Q: Which surface does the binder cover on this target, a DUF4920 domain-containing protein from Sphingobacteriaceae?

The target sequence is: MKRLFIFLFFLMAILHTGIAQERKAPQSAKVGVNYGQTIENKPAITVKKLESSLNTSGNFSGKVTGKVASVCKMSGCYLTLQNESGDNPIMVRFADDYTVPADLIGKNVVVQGTATVRNKENKETKQLQKAITMIADGVLVIQ

The starting nanobody, numbered sequentially, is: EVQLVESGGGVVQPGGSLRLSCVASRIDVELYPMAWYRQTPGNQRDWLATILKKGSTKYADSVKGRFTVSRDNAKNTVYLQMNSLRPEDTALYYCRDEIDDYWGQGTLVTVSS

The two are predicted to dock like this:
């Protein structure tokens, strides 16, 4: 009886050890697919309005709609949004370990999370450039 | 500036094992997706494995089941455990910060009989 309980306790201790979980490939980027936390697709602001909001407050929390410019090619661990100014894509890092597929490129999405802006000097031109980063709780494909 | 320093490479026979280390400075490895790549002469760097912010992992098909990426946040170090090594695993192995595109100098692994 007592030796059987020792075996069960040792087996349960093994089951409680954290093992790194391999991440499965994400779903293809069809309209309505959600990566990360489930989010509503309304209301959202545009990337242009995000820039205006960040110029005023330095921080934003909410939903942003935009077109995906790029995805982390191999692991899908970030995406970027096209910026209408054309010079600075918005970096979108993820708040959790979800990933996004490469066929998300060119799709319109809603990104829910927080955004910040930094001014940094371009090394070649000496001009200040805005570097906008979002930490996304979730991403929803809208077209 | 961010520094990534790989170590643990060496010469090993086919079927052997090696553990590579990547010690990071001025970046917290627990906050960034960290990856391992390898390169043979005259070829592009090939992605092998990524460990994500919360510890989930992804692997290239060529190494799945043989290689394991892990990290020790207290040591600010990312590891690549390589088992069942083959001659085609001979390469220069790099650690990379996937977000900001910082690379280490690489550590050489040679698998030969």

A: It covers mostly loops: target Gln21 to Arg23, a patch from Met74 to Tyr78, and Asp96, Asp97 and Thr99, along with Arg93 on a strand. All structures and outcomes here are computed, not measured. Each design mutates the best binder so far, called the template.

Q: How does affinity compare with the template's after Ser56Gly and Thr57Gly in CDR2?

A: Predicted affinity is far lower, with no reliable pose. In the template, Ser56 hydrogen-bonds to target Arg23 and Asp97, while Thr57 pairs its backbone with target Gln21 and Arg23. Glycine retains those backbone groups, so the contacts don't fully explain the loss.

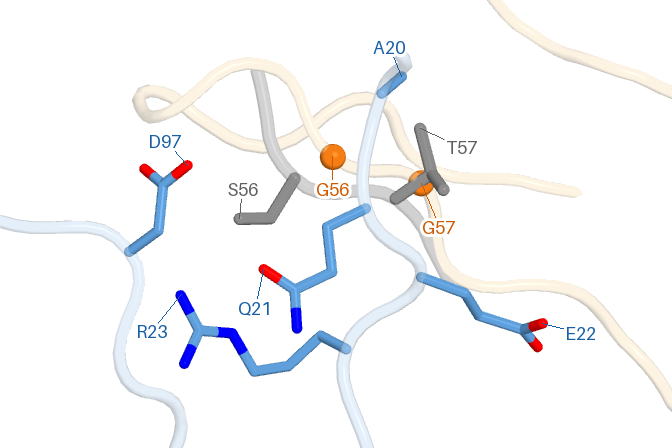
Ser56Gly and Thr57Gly are overlaid on the template's pose near target Gln21, Arg23 and Asp97, with old side chains gray, new ones orange and target residues blue. Here and below, any dashes link polar atoms that lie close in one sampled model; only those that persist from model to model count as bonds in the text.

Q: How does binding shift with Lys53Arg in CDR2 and Asp101Ile in CDR3?

A: It is expected to weaken sharply, and no dependable complex emerges. Lys53 bonds to target Asp97 through its backbone, which arginine could also do, and Asp101 has no consistent contact. Neither offers an obvious cause.

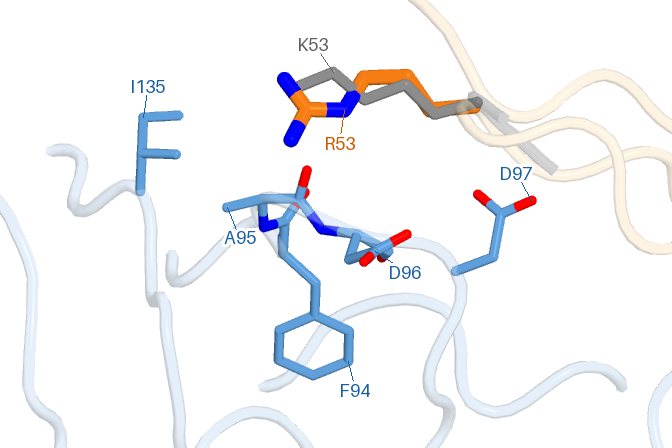
Lys53Arg is overlaid near target Ala95 and Asp97.

Q: Is binding preserved with Ser56Arg and Thr57Ser?

A: No, it is greatly reduced in the prediction, and the binder's placement becomes uncertain. Ser56 fits between target Arg23 and Asp97, where a long, positive arginine may crowd its neighbours. The change at backbone-paired Thr57 could also contribute.

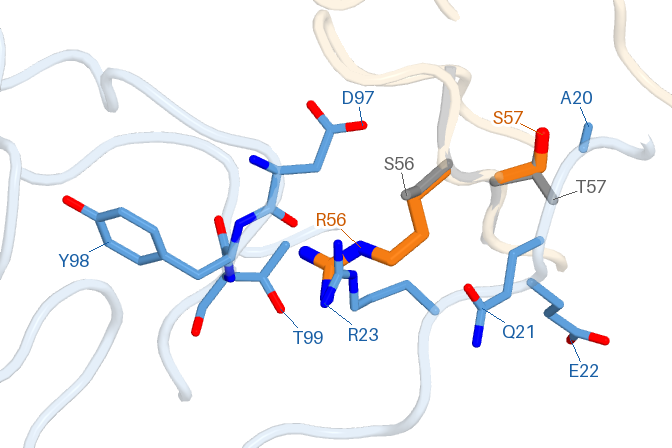
Ser56Arg and Thr57Ser are overlaid near target Gln21, Arg23 and Asp97.

Q: Is the effect of Lys54Ser and Ile99Val positive, negative or null?

A: The computed effect is strongly negative, leaving no settled pose. Lys54 in CDR2 lies against target Asp96 and Asp97, and Ile99 in CDR3 against target Tyr78 and Arg93. Shortening both plausibly costs packing, as well as a positive charge beside two acids.

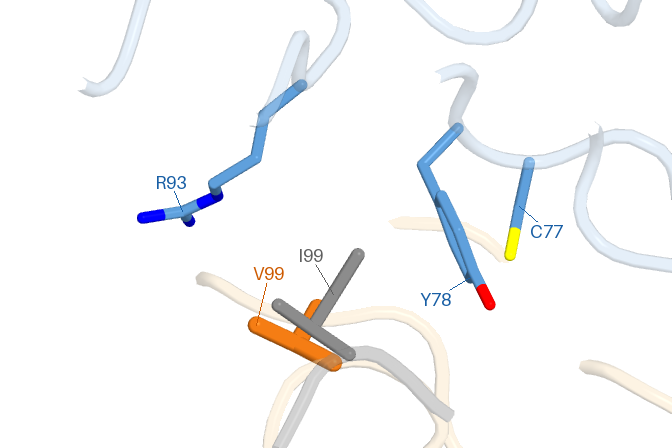
Ile99Val is overlaid near target Cys77, Tyr78 and Arg93.

Q: Do Pro33Met and Ile99Val strengthen the grip?

A: No, the modelled grip is much weaker, without a credible pose. Pro33 in CDR1 rests on target Cys77, and methionine replaces its compact ring with a long, flexible chain. Valine at 99 is now common to two setbacks, though never tested alone.

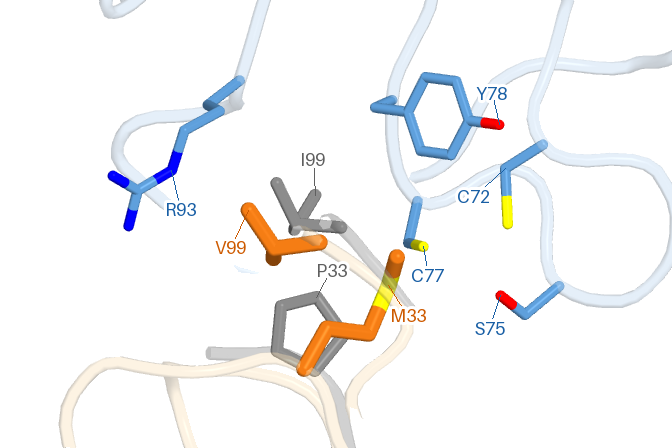
Pro33Met and Ile99Val are overlaid near target Cys77, Tyr78 and Arg93.

Q: Could Leu31His and Ile99Leu give a tighter hold?

A: No, the predicted hold is looser and the pose uncertain. Leu31 in CDR1 bonds to target Arg93 through its backbone. Leucine at 99 matches isoleucine in size but branches differently, so shape may matter against target Tyr78, unless the histidine is responsible.

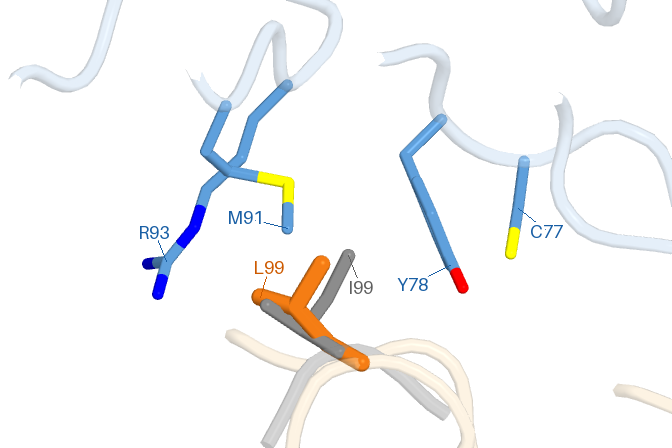
Ile99Leu is shown with target Tyr78, Met91 and Arg93.

Q: How does affinity compare after Tyr32Asp and Thr57Gly?

A: Predicted affinity is far higher, and this design becomes the template. Tyr32 in CDR1 only leans on target Arg93, whereas Asp32 forms a salt bridge with it. Gly57 keeps the backbone pairing with target Arg23, though not Gln21. Binder Leu52 also gains contact with target Arg23 and Cys77, and binder Lys53 with target Ala95. The charge pair is an appealing explanation, but the two mutations aren't separated.

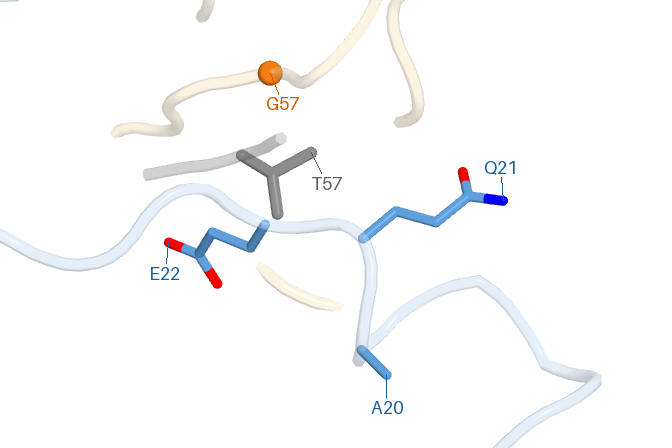
Thr57Gly is shown with target Ala20, Gln21 and Glu22.

Q: How does binding shift with Ser56Gly and Tyr59Asn in CDR2?

A: It is expected to weaken. Gly56 keeps its backbone bond to target Asp97 but gives up serine's side-chain bond and packing. Asn59 loses the tyrosine's contact with target Glu22, and binder Lys64 stops packing there too. Losing the ring may loosen that edge of the interface.

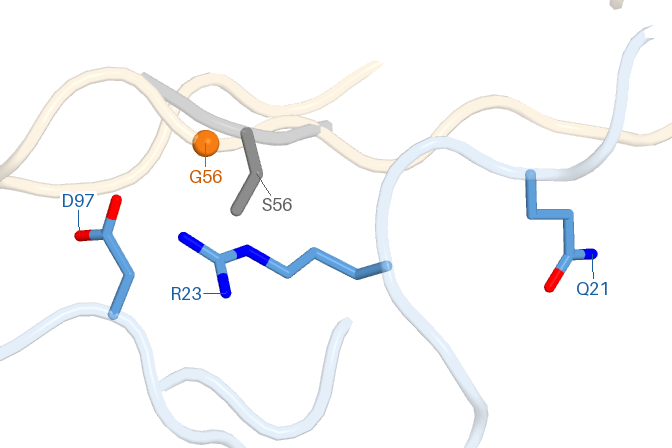
Ser56Gly is shown with target Gln21, Arg23 and Asp97.

Q: Is binding preserved with Lys54Thr and Glu98Ser?

A: No, computed binding drops steeply, with no trustworthy pose. In the template, Glu98 in CDR3 touches target Cys77, and Lys54 lies along target Asp96 and Asp97. A second loss involving a short, neutral residue at 54 suggests lysine suits those acids, although each comes with another mutation.

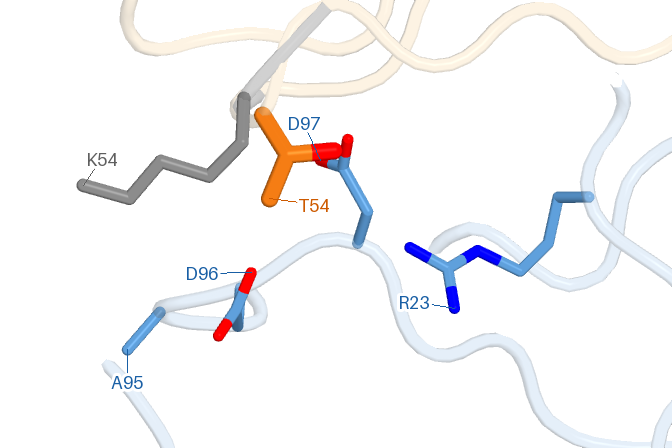
Lys54Thr is overlaid near target Asp96 and Asp97.

Q: Is the effect of Lys53Arg and Asp101Ala positive, negative or null?

A: It is predicted to be positive, so both mutations join the template. Positions 53 and 101 keep their backbone bonds to target Asp97 and Lys123, respectively. Yet Arg53 trades packing on target Ala95 for a spot near the like-charged target Arg93, and binder Asp100 loses its salt bridge to that residue. The contacts don't explain the gain. The earlier setback with Arg53 may reflect Ile101 or the different template.

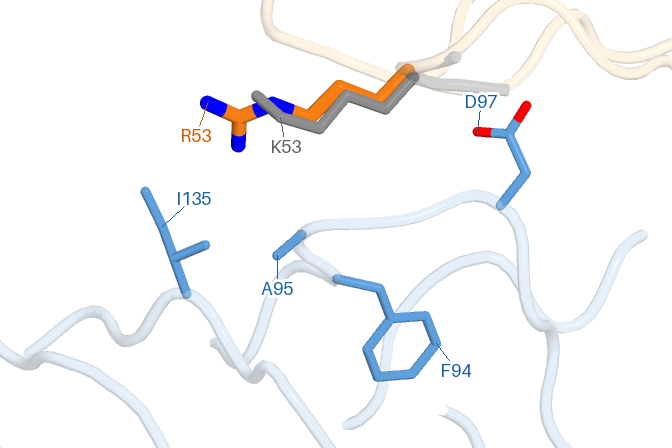
Lys53Arg is shown with target Phe94, Ala95 and Asp97.

Q: Do Arg53Lys and Ser56Gly strengthen the grip?

A: No, modelled binding stays roughly where it is, and the template stands. Lys53 regains target Ala95, while Gly56 keeps only its backbone bond to target Asp97. Binder Tyr59 adds a backbone bond to target Glu22, but some packing on target Glu22 and Arg23 disappears. These changes may offset one another.

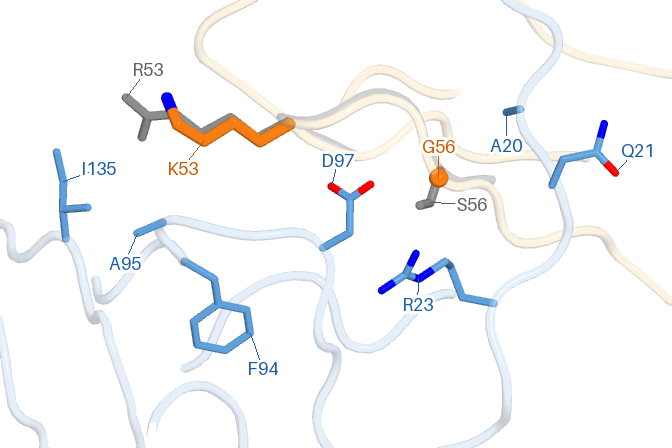
Arg53Lys and Ser56Gly are shown with target Arg23, Ala95 and Asp97.

Q: Could Pro33Phe and Gly57Pro give a tighter hold?

A: No, a far looser hold is predicted, with no clear placement. Phenylalanine may be too bulky where Pro33 meets target Cys77. Proline at 57 lacks an amide hydrogen, which could disrupt the template's backbone pairing with target Gln21 and Arg23.

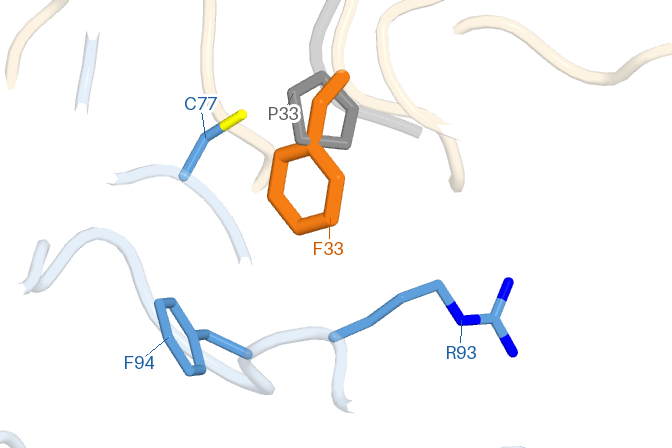
Pro33Phe is overlaid near target Cys77 and Arg93.

Q: How does affinity compare after Leu52Ser and Tyr59Phe?

A: Computed affinity is much lower, and the pose is unresolved. Leu52 in CDR2 nestles among target Arg23, Cys77, Asp97 and Thr99, a space that small, polar serine probably cannot fill. Phenylalanine keeps the ring that meets target Glu22, but the missing hydroxyl could also matter.

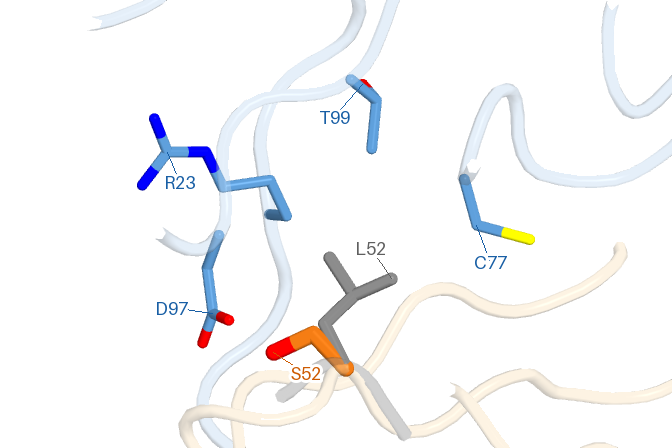
Leu52Ser is overlaid near target Arg23, Cys77, Asp97 and Thr99.

Q: How does binding shift with Ile51Trp and Asp100Ile?

A: It is expected to weaken greatly, with no convincing complex. Ile51 in CDR2 touches target Ala20, where tryptophan may not fit. Asp100 in CDR3 has a backbone bond to target Lys123 and a salt bridge to target Lys120, and isoleucine cannot supply that charge.

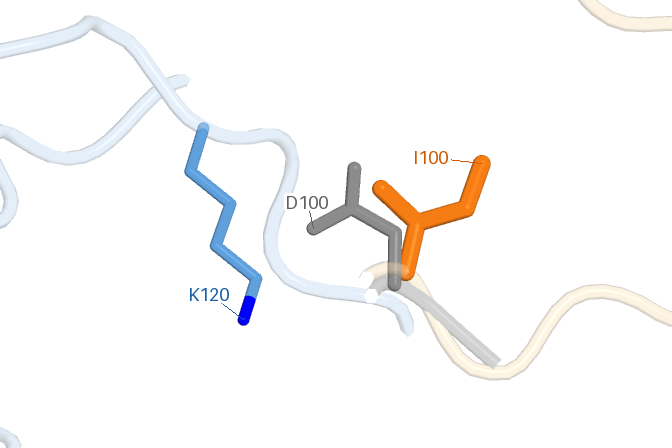
Asp100Ile is overlaid near target Lys120.

Q: Is binding preserved with Leu52Tyr and Lys54His?

A: No, predicted binding falls heavily, and no stable placement appears. Tyrosine may overfill leucine's space between target Cys77 and Thr99. Histidine is shorter than lysine and mostly neutral, so it probably complements target Asp96 and Asp97 less well.

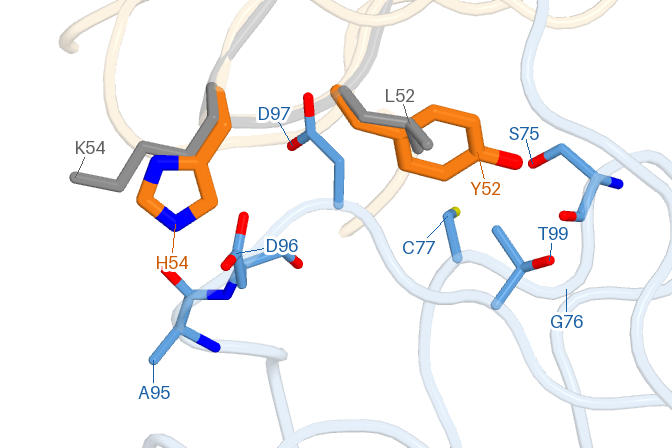
Leu52Tyr and Lys54His are overlaid near target Cys77, Asp96, Asp97 and Thr99.

Q: Is the effect of Arg53Pro and Gly57Thr positive, negative or null?

A: It is strongly negative in the prediction, without a reliable pose. Proline cannot donate the backbone hydrogen bond that Arg53 makes to target Asp97. Threonine at 57 pairs with target Gln21 and Arg23 in the starting design, though it may suit this template less.

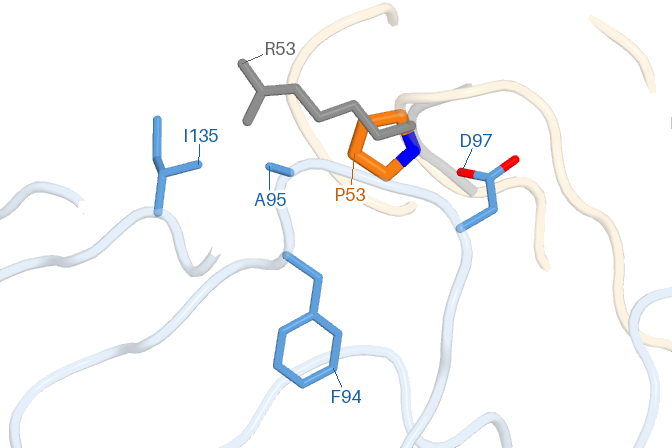
Arg53Pro is overlaid near target Phe94, Ala95 and Asp97.

Q: Do Leu31Arg and Ser56Gly strengthen the grip?

A: Yes, the modelled grip strengthens, making this the template. Leu31 only grazes target Arg93, and Arg31 sits near target Arg93 and Arg118, an unpromising match of charges. Gly56 keeps just its backbone bond to target Asp97, and binder Leu52 and Lys58 stop packing on target Arg23.

However, binder Arg53 leaves target Arg93 and bonds to the backbone of target Phe94. Binder Tyr59 gains a backbone bond to target Glu22, and framework Ser70 meets target Ile19. The benefit may come from this resettling, with neither mutation isolated.

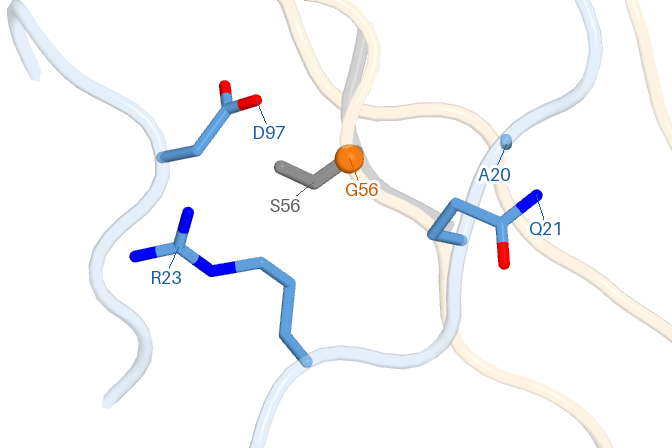
Ser56Gly is shown with target Gln21, Arg23 and Asp97.

Q: Could Leu52Thr and Gly57Thr give a tighter hold?

A: No, the computed hold is far looser, and the pose is in doubt. Threonine is shorter and more polar than Leu52, so it may pack poorly on target Asp97 and Thr99. Restoring a side chain at 57 might also disturb the backbone pairing with target Gln21 and Arg23.

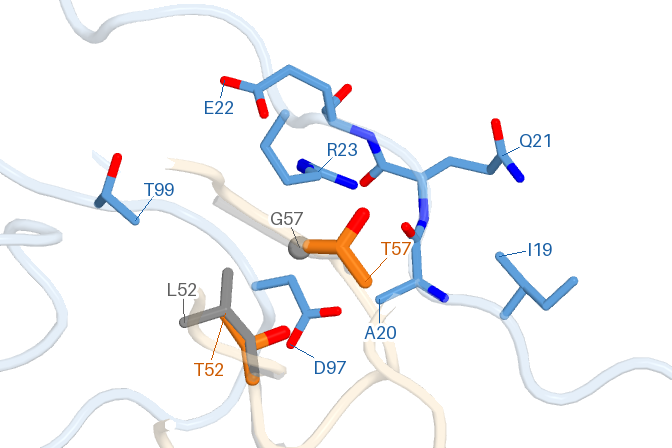
Leu52Thr and Gly57Thr are overlaid near target Gln21, Arg23, Asp97 and Thr99.

Q: Which design is best overall?

A: The one carrying Leu31Arg, Tyr32Asp, Lys53Arg, Ser56Gly, Thr57Gly and Asp101Ala. Its interface is confidently modelled, and its predicted binding far exceeds the start's. It even includes the glycine pair that fares badly in the starting design, so context matters.

Its sequence is: EVQLVESGGGVVQPGGSLRLSCVASRIDVERDPMAWYRQTPGNQRDWLATILRKGGGKYADSVKGRFTVSRDNAKNTVYLQMNSLRPEDTALYYCRDEIDAYWGQGTLVTVSS

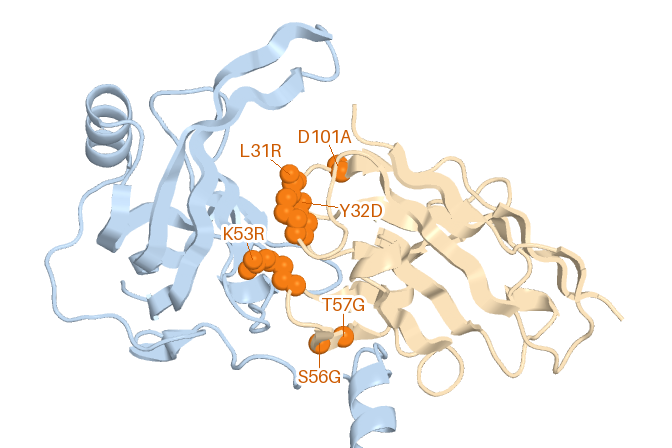
The final complex shows the target in pale blue and the binder in pale orange, with side chains that differ from the start as orange spheres.

Q: What does this target want from a binder?

A: The predictions favor a CDR2 whose backbone wraps target Asp97 from positions 53 to 56 and pairs with target Gln21 and Arg23 at 57. Framework Val69 and Arg71 extend the backbone pairing to target Ala20 and Gly18.

They also favor complementary charges: binder Asp32 at target Arg93, Asp100 near target Arg118 or Lys120, Lys54 beside target Asp96 and Asp97, and Lys64 at target Glu22. Packing comes from a compact Pro33 on target Cys77, a medium hydrophobic Leu52 on target Thr99, a branched Ile99 on target Tyr78, and Tyr59 by target Glu22.

They disfavor proline at binder positions 53 and 57, bulk at 33, 51, 52 and 56, smaller residues at 52, 54 and 99, and removing the acid at 100. Since every design changes two residues, these single-position preferences remain inferences.